The binder covered a mixed surface of bacterial L-2,4-diaminobutyric acid acetyltransferase: a hydrophobic patch where helices met strands, bordered by charged side chains and a long loop rich in aromatic rings.

Target sequence: MNHHLELRPPTSTEGPALWQLVRATGVLEPNSAYAYALLCRDFSETCLVAEVKEDGIEGDLVAFVTAYRPPARPEAVFVWQIGVHPRAQGQGLGRRLLLELLRRPAAADATHLEATVGVSNTASARLFQSVARELGAPCEILPWFTERHFPSPEGRAPPHEDEPLYRIGPLRRRNA

Starting minibinder, 64 residues: SEEEREIEKAESIIEKYAEFFEKHPEFAHLKNFKDENGNLDRSKFGAFMLEMHQIQKFFGLSLS

Co-folded model of the target and the binder:
């Protein structure tokens, strides 16, 4: 599967395809189908998909990043989810998606890249830390989502692990 | 209209989680998803929906 990979924004109707891709990873929690539809409709300029292309035939989506500019922190691009299909893993696609995201016009003036990363998610932690190293930018790890922020007084769910905020920046935008 | 339905959806969520917003003022800014004319600001509305979905996910309330 080392054919043509095109990185592009999702189309406004690709929410179901993203939902299916999230499920196919086996390791990402699926959000509601509405969340993916919203991301594709209103935030496509800060999202990317990786499509396998073959002559005359549109291919499968094998990786994605969904992100937006938070109104409360407009200097940041906040990564909602990033995922790579198992058949395309091991080729640096997650790193490639994050770097391309930062080159997108809608992200070009952002000074920070952010994501929440669960404390057990060592793969994502390594990904964001490696991107910070490549960009020559500090990576802060800040308290963010904790169990005390999300009490559950009725139907109980299993406790969620802490998900600190990885905040990479300030970003340097020189390429020469 | 679609915009009116989206506003009603967001307001229903705000009402459902009123105690959460009272206890967590750091998230109060999310409720500001209209412009000065009362029309939907699509960027702020989208952020509200996504961030509330994430908050609900960590509680397990809407996913259980």
């Amino acid at each position: 599967m080392n054919h043509h990979l095109e990185l592009r924004p999702p189309t406004s109707t690709e929410g179901p395809a993203l939902w299916q891709l999230v499920r196919a990873t086996g390791v990402l929690e699926p959000n509601s189908a509405y969340a993916y539809a919203l991301l594709c409709r209103d935030f496509s300029e800060t999202c990317l998909v990786a499509e396998v292309k073959e002559d005359g035939i549109e291919g499968d989506l094998v990786a994605f990043v969904t992100a937006y500019r938070p109104p409360a922190r407009p200097e940041a691009v906040f990564v909602w989810q990033i995922g790579v299909h198992p058949r395309a893993q091991g080729q640096g696609l997650g790193r490639r998606l994050l770097l391309e995201l930062l080159r997108r016009p809608a992200a070009a003036d952002a000074t920070h890249l952010e994501a929440t990363v669960g404390v057990s998610n060592t793969a994502s932690a390594r990904l964001f830390q490696s991107v910070a190293r490549e960009l020559g930018a500090p990576c802060e790890i800040l308290p963010w989502f904790t169990e005390r922020h999300f009490p559950s007084p009725e139907g109980r769910a299993p406790p969620h692990e802490d998900e600190p905020l990885y905040r990479i920046g300030p970003l340097r935008r020189r390429n020469a | 209209s679609e915009e009116e339905r989206e506003i009603e959806k967001a307001e229903s969520i705000i009402e459902k989680y009123a105690e959460f917003f009272e206890k967590h003022p750091e998230f109060a800014h999310l409720k500001n998803f209209k412009d000065e004319n009362g029309n939907l600001d699509r960027s702020k509305f989208g952020a509200f929906m996504l961030e509330m979905h994430q908050i609900q996910k960590f509680f397990g309330l809407s996913l259980s």

Nothing here was measured; all structures and binding effects were computational predictions. Each trial edited the baseline, meaning the best binder design up to that point.

## Trial 1: E51N and F58Y

In the binder's third helix, Glu51 hydrogen-bonded to target Tyr68, while Phe58 rested against target Phe145 and Glu163. Engineered into the baseline, E51N and F58Y loosened predicted binding and were dropped. The variant could not be placed reliably on the target. Shorter asparagine may have fallen short of Tyr68, but neither edit was isolated.

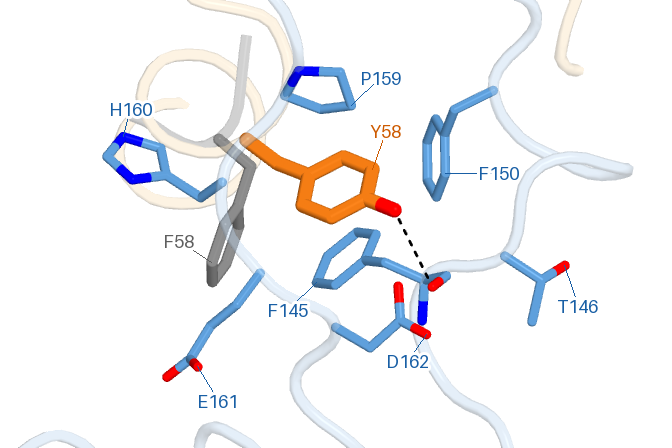
F58Y near target Phe145 and His160, with the old side chain gray, the new one orange and target residues blue. Dashes in these pictures mark polar contacts in a single prediction; only those that persist from model to model count as bonds in the text.

## Trial 2: L50A

L50A shortened a third-helix leucine nestled among target Leu39, Phe43, Tyr68 and Trp80. The predicted binding outlook was strongly negative, so leucine stayed. No dependable complex emerged; alanine probably left this hydrophobic pocket underfilled.

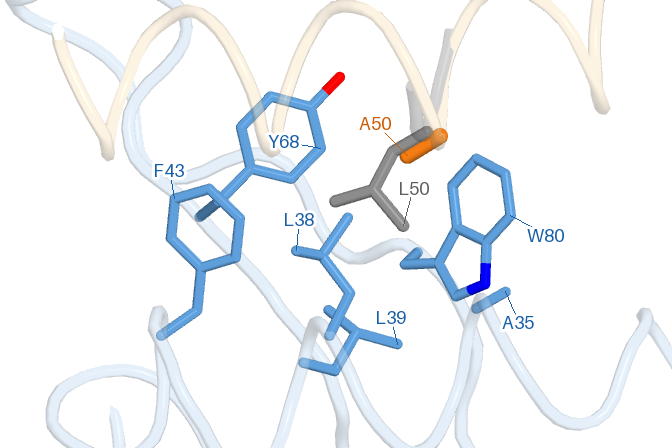
L50A, overlaid on the baseline pose, among target Leu39, Phe43, Tyr68 and Trp80.

## Trial 3: E51Y

E51Y replaced the glutamate bonded to target Tyr68 with an aromatic residue. In this variant, modelled binding was far weaker than in the baseline, which was retained. The new contacts were uncertain, but a bulky phenol plausibly substituted poorly for a carboxylate as hydrogen-bond acceptor.

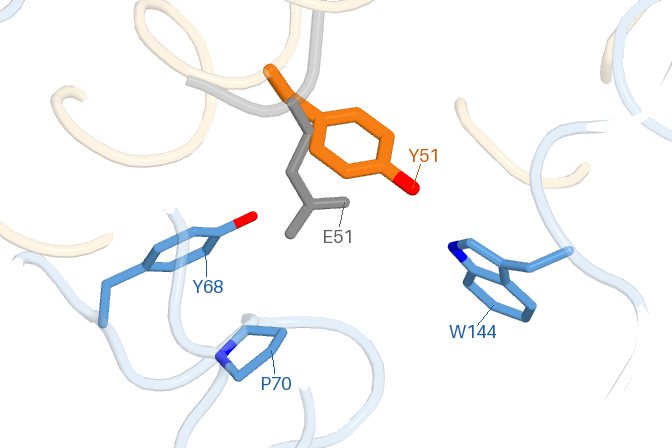
E51Y beside target Tyr68, Pro70 and Trp144.

## Trial 4: F59Q

Binder Phe59, ending the third helix, lay against target His149 and Phe150. The F59Q variant, set against the baseline, was predicted to be a much weaker binder and was discarded. Its placement was unresolved, though flexible, polar glutamine presumably could not reproduce the packing between rings.

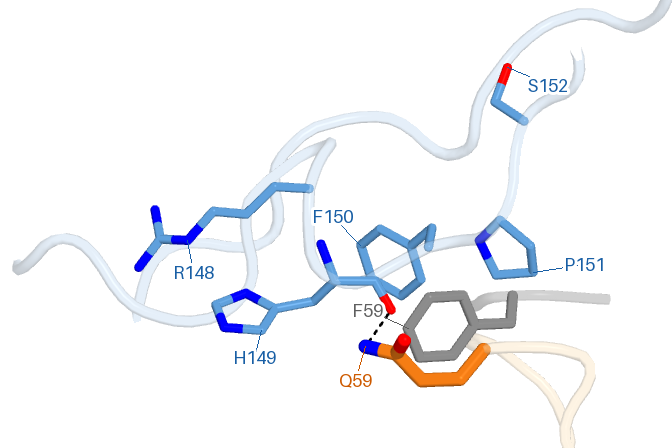
F59Q near target His149, Phe150 and Pro151.

## Trial 5: L50Y and F59D

L50Y enlarged the leucine beside target Tyr68 and Trp80, and F59D put an acid in place of the ring touching target His149 and Phe150. Within the binding region, the pair strongly disfavored predicted binding and was rejected. Without a trustworthy structure, pocket crowding and lost aromatic packing both remained possible causes.

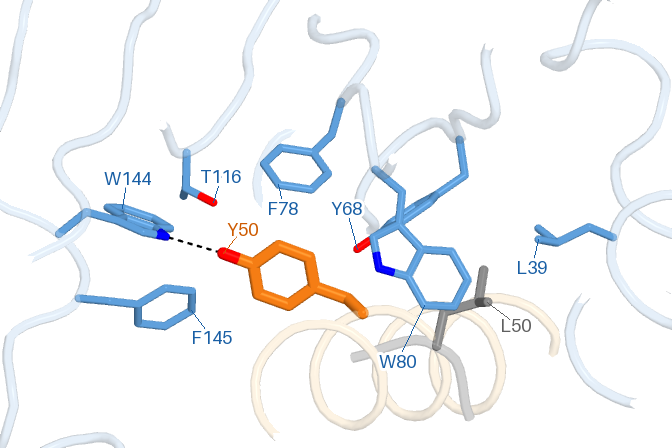
L50Y among target Leu39, Tyr68, Phe78 and Trp80.

## Trial 6: S43R

Binder Ser43, early in the third helix, only grazed target Phe43 and Pro71. Introduced into the baseline, S43R tightened predicted binding and was carried forward.

Arginine lay along target Phe43, hydrogen-bonded to the backbone of target Asp42 and formed a salt bridge with target Glu45. Its reach and charge apparently suited this acidic rim, outweighing two losses elsewhere: binder Phe20's contact with target Phe150 and binder His53's hydrogen bond to target Asn31.

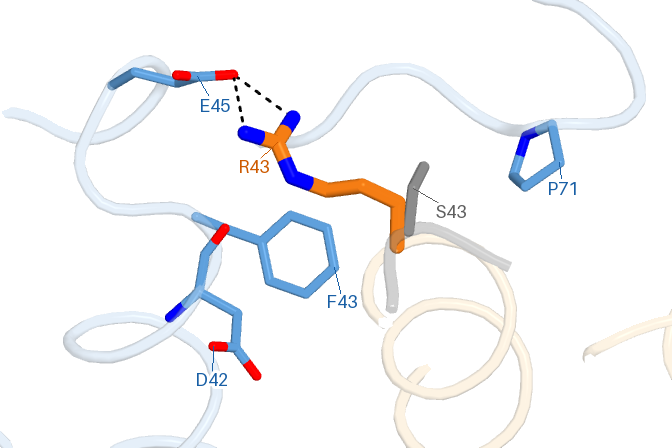
S43R beside target Asp42, Phe43, Glu45 and Pro71.

## Trial 7: L50S

L50S put a small hydroxyl side chain where leucine touched target Ala35, Leu39, Phe43, Tyr68 and Trp80. The computed outlook for binding was sharply negative, and the baseline stood. No convincing arrangement was found. Serine probably left a cavity, as alanine would, while adding polarity to oily surroundings.

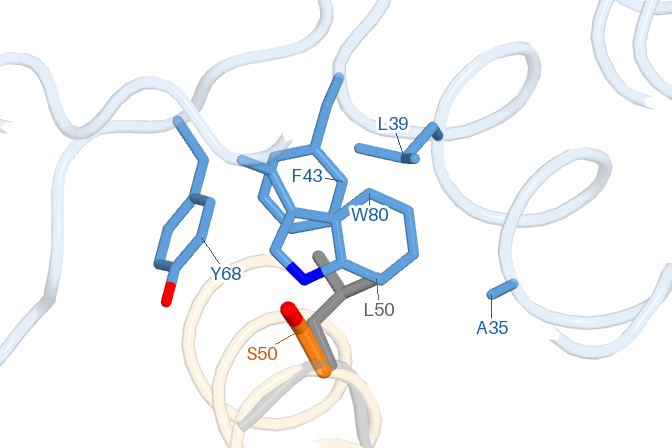
L50S, overlaid on the baseline pose, among target Ala35, Leu39, Phe43, Tyr68 and Trp80.

## Trial 8: F27R, H29Y, F33I and F45Y

In the binder's second helix, Phe27 brushed target Phe145 and His29 touched target Ala72. Its loop residue Phe33 had no lasting target contact, and third-helix Phe45 skimmed target Tyr34 and Leu38. With F27R, H29Y, F33I and F45Y, the modelled association was stronger than in the baseline, and all four were adopted.

Arg27 lay against target Trp144, Tyr29 kept the Ala72 contact, and Ile33 remained unengaged. Tyr45 packed against target Tyr34 and Leu38 and hydrogen-bonded to the former, a plausible benefit of its added hydroxyl. The two contacts lost in trial 6 returned, and binder His24 bonded to the backbone of target His149. No single edit could be credited.

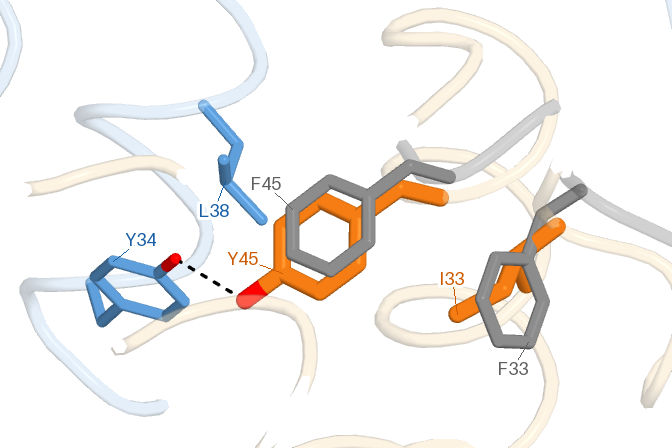
F45Y and F33I, with target Tyr34 and Leu38.

## Trial 9: R27H, R42Y, E51S and H53Y

Binder Arg27 touched target Trp144, Arg42 sat near the like-charged target Arg41, and Glu51 bonded to target Tyr68. Binder His53 engaged target Asn31 and Trp80. Compared with the baseline, the variant carrying R27H, R42Y, E51S and H53Y was a far weaker predicted binder and was set aside. Its contacts were unclear, although losing Glu51 may have contributed.

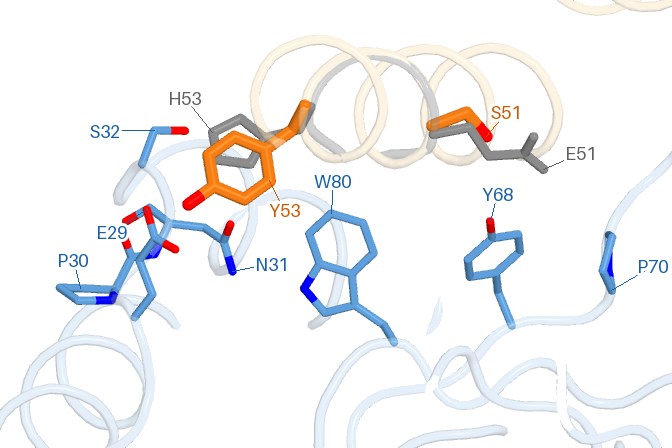
H53Y and E51S, overlaid on the baseline pose, near target Asn31, Tyr68 and Trp80.

## Trial 10: Q54K and Q56A

Binder Gln54 lay against target Trp80 and Phe145, whereas Gln56 had no consistent target partner. Q54K and Q56A, within the third helix, favored predicted binding and entered the baseline.

Lys54 kept both ring contacts and added a hydrogen bond to the Trp80 backbone; Ala56 stayed unengaged. Binder His53 traded its bond to target Asn31 for contact with target Ala35, and binder Phe59 lost touch with target Pro151. Lysine's hydrocarbon stem and hydrogen-donating tip may have suited the site, but alanine could also have stabilized the helix.

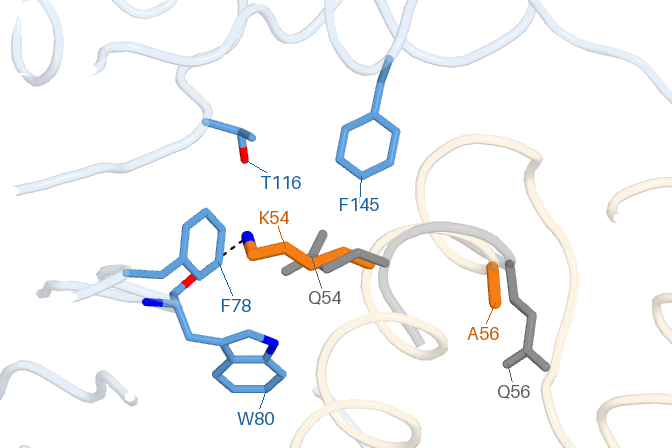
Q54K and Q56A, with target Phe78, Trp80, Thr116 and Phe145.

## Trial 11: E2K, R27M, M49Q and K57I

The binder's first-helix Glu2 paired with target Arg41, and Arg27 now also bonded to the backbone of target Trp144. In its third helix, Met49 covered target Tyr34 and Leu38, and Lys57 met target Glu29. Built into the baseline, E2K, R27M, M49Q and K57I greatly loosened predicted binding and were dropped. With no reliable complex, charge reversal near Arg41 and lost hydrophobic packing were only candidate explanations.

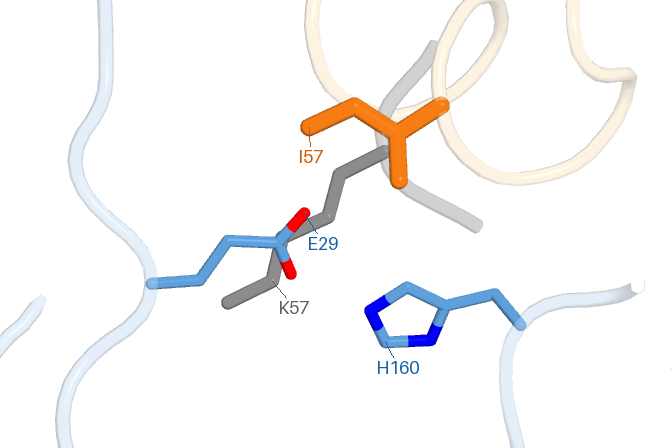
K57I near target Glu29 and His160.

## Trial 12: H24S and M49Q

H24S shortened a binder loop residue touching target His149, while M49Q made the side chain against target Tyr34 and Leu38 polar. The predicted binding outlook was decidedly negative, and neither was kept. The geometry was unresolved. M49Q had now featured in two large declines, suggesting an amide suited that patch poorly, though it was never tested alone.

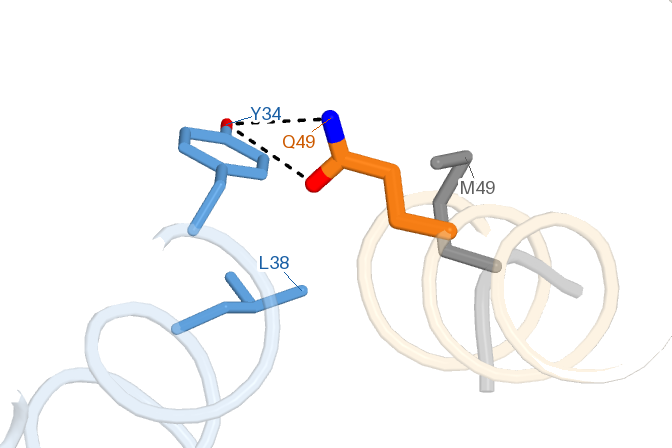
M49Q beside target Tyr34 and Leu38.

## Trial 13: Y29M, R42E, E51W and G60Y

Binder Tyr29 touched target Ala72, Arg42 paired with target Asp42 close to target Arg41, and Glu51 bonded to target Tyr68. The binder's loop residue Gly60 made no sustained contact. With Y29M, R42E, E51W and G60Y, computed binding was far weaker than in the baseline, which remained. No new contacts could be assigned, but another aromatic at position 51 echoed trial 3.

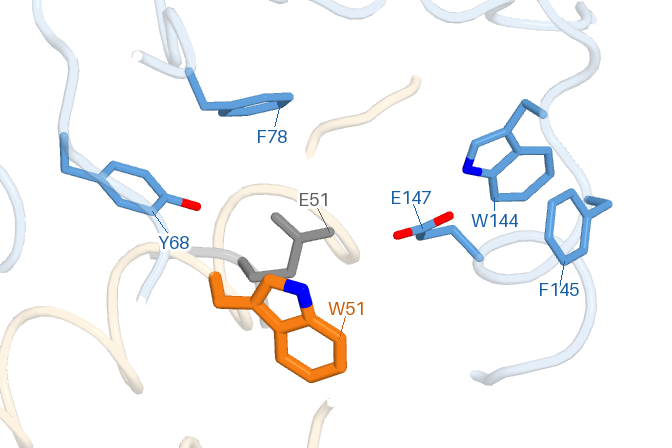
E51W near target Tyr68, Phe78, Trp144 and Phe145.

## Trial 14: E6S, K54L, I55V and F59Y

The binder's first-helix Glu6 formed a salt bridge with target Arg41. Its Lys54 engaged target Trp80 and Phe145, Ile55 also touched that phenylalanine, and Phe59 met target His149. Set against the baseline, the variant with E6S, K54L, I55V and F59Y was expected to bind far more weakly and was rejected. Its position was uncertain; losing both a salt bridge and a backbone hydrogen bond may have mattered.

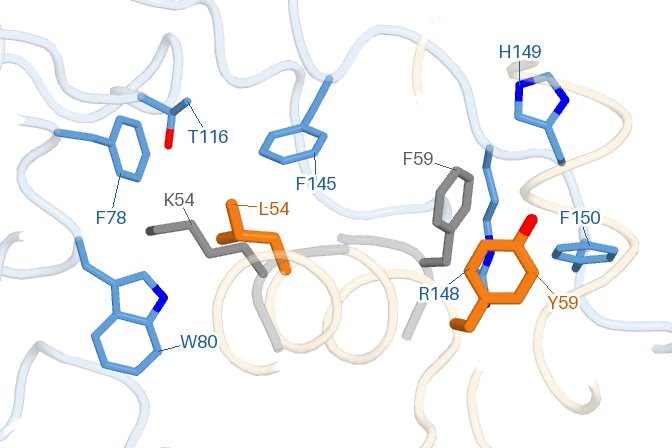
F59Y and K54L, overlaid on the baseline pose, near target Trp80, Phe145 and His149.

## Trial 15: E2M and K23Q

In the binder's first helix, Glu2 paired with target Arg41 and Lys23 had no regular target partner. E2M and K23Q had a roughly neutral influence on predicted binding and were not carried forward. Met2 merely brushed Arg41, while binder Lys54 gained a hydrogen bond to target Thr116. The lost salt bridge seemed dispensable, perhaps because binder Glu6 engaged the same arginine.

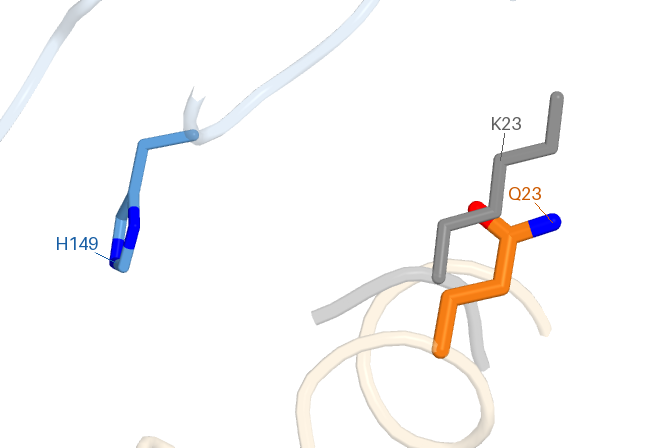
K23Q near target His149.

## Trial 16: E6M, E19K, E51K and F59H

The binder's first-helix Glu6 and Glu19 met target Arg41 and Phe150, respectively, while its Glu51 and Phe59 met target Tyr68 and His149. Engineered into the baseline, E6M, E19K, E51K and F59H severely loosened modelled binding and were discarded. No credible placement resulted, but the set disturbed positions 51 and 59, both already sensitive to single edits.

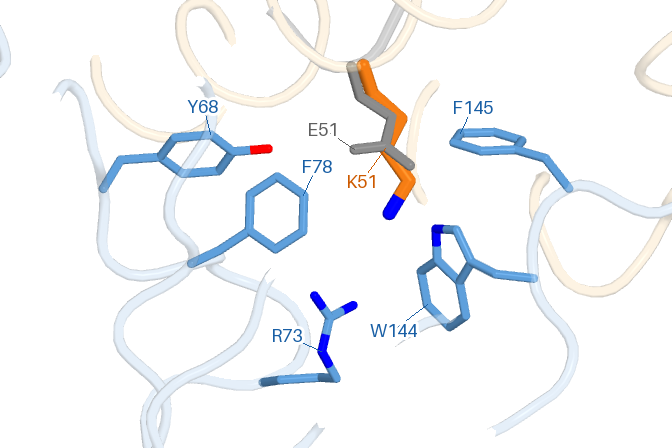
E51K, overlaid on the baseline pose, near target Tyr68, Arg73 and Trp144.

## Trial 17: E36A, G46A, K54A and F58R

The binder's loop residue Glu36 had no stable target contact, and third-helix Gly46 grazed target Phe43. Its Lys54 engaged target Trp80 and Phe145, while Phe58 lay against target Phe145, Thr146 and His160. For E36A, G46A, K54A and F58R, the predicted binding outlook was strongly negative, leaving the baseline unchanged. The contacts could not be established, though lost packing around Phe145 was a plausible cause.

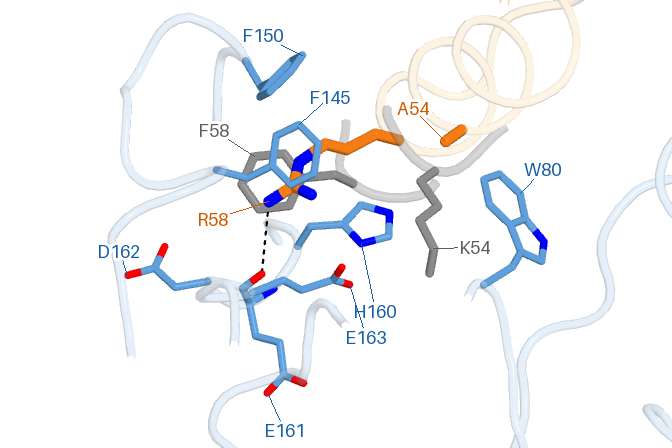
F58R and K54A near target Trp80, Phe145 and His160.

## The resulting design

The best design carried F27R, H29Y, F33I, S43R, F45Y, Q54K and Q56A. It had a confidently modelled interface and was predicted to bind far better than the start.

Final sequence: SEEEREIEKAESIIEKYAEFFEKHPERAYLKNIKDENGNLDRRKYGAFMLEMHKIAKFFGLSLS

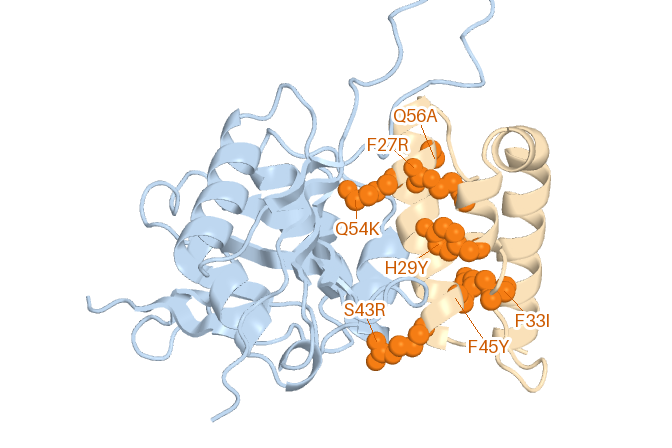
The final complex, with the target pale blue, the binder pale orange and side chains differing from the start as orange spheres.

The predictions favored an interface carried by the binder's third helix. Single edits gave the clearest evidence: leucine at position 50 for the hydrophobic pocket, glutamate at 51 for target Tyr68, phenylalanine at 59 beside target His149, and arginine at 43 for the acidic rim. Combined edits more tentatively supported binder Tyr45 and Met49 against target Tyr34 and Leu38, Lys54 reaching the backbone of target Trp80, and Arg27 and Phe58 along the target's aromatic loop. The changes to avoid, by these predictions, were small or polar residues at 50, replacement of the carboxylate at 51, and polar substitutes for the ring at 59 or, less certainly, the methionine at 49.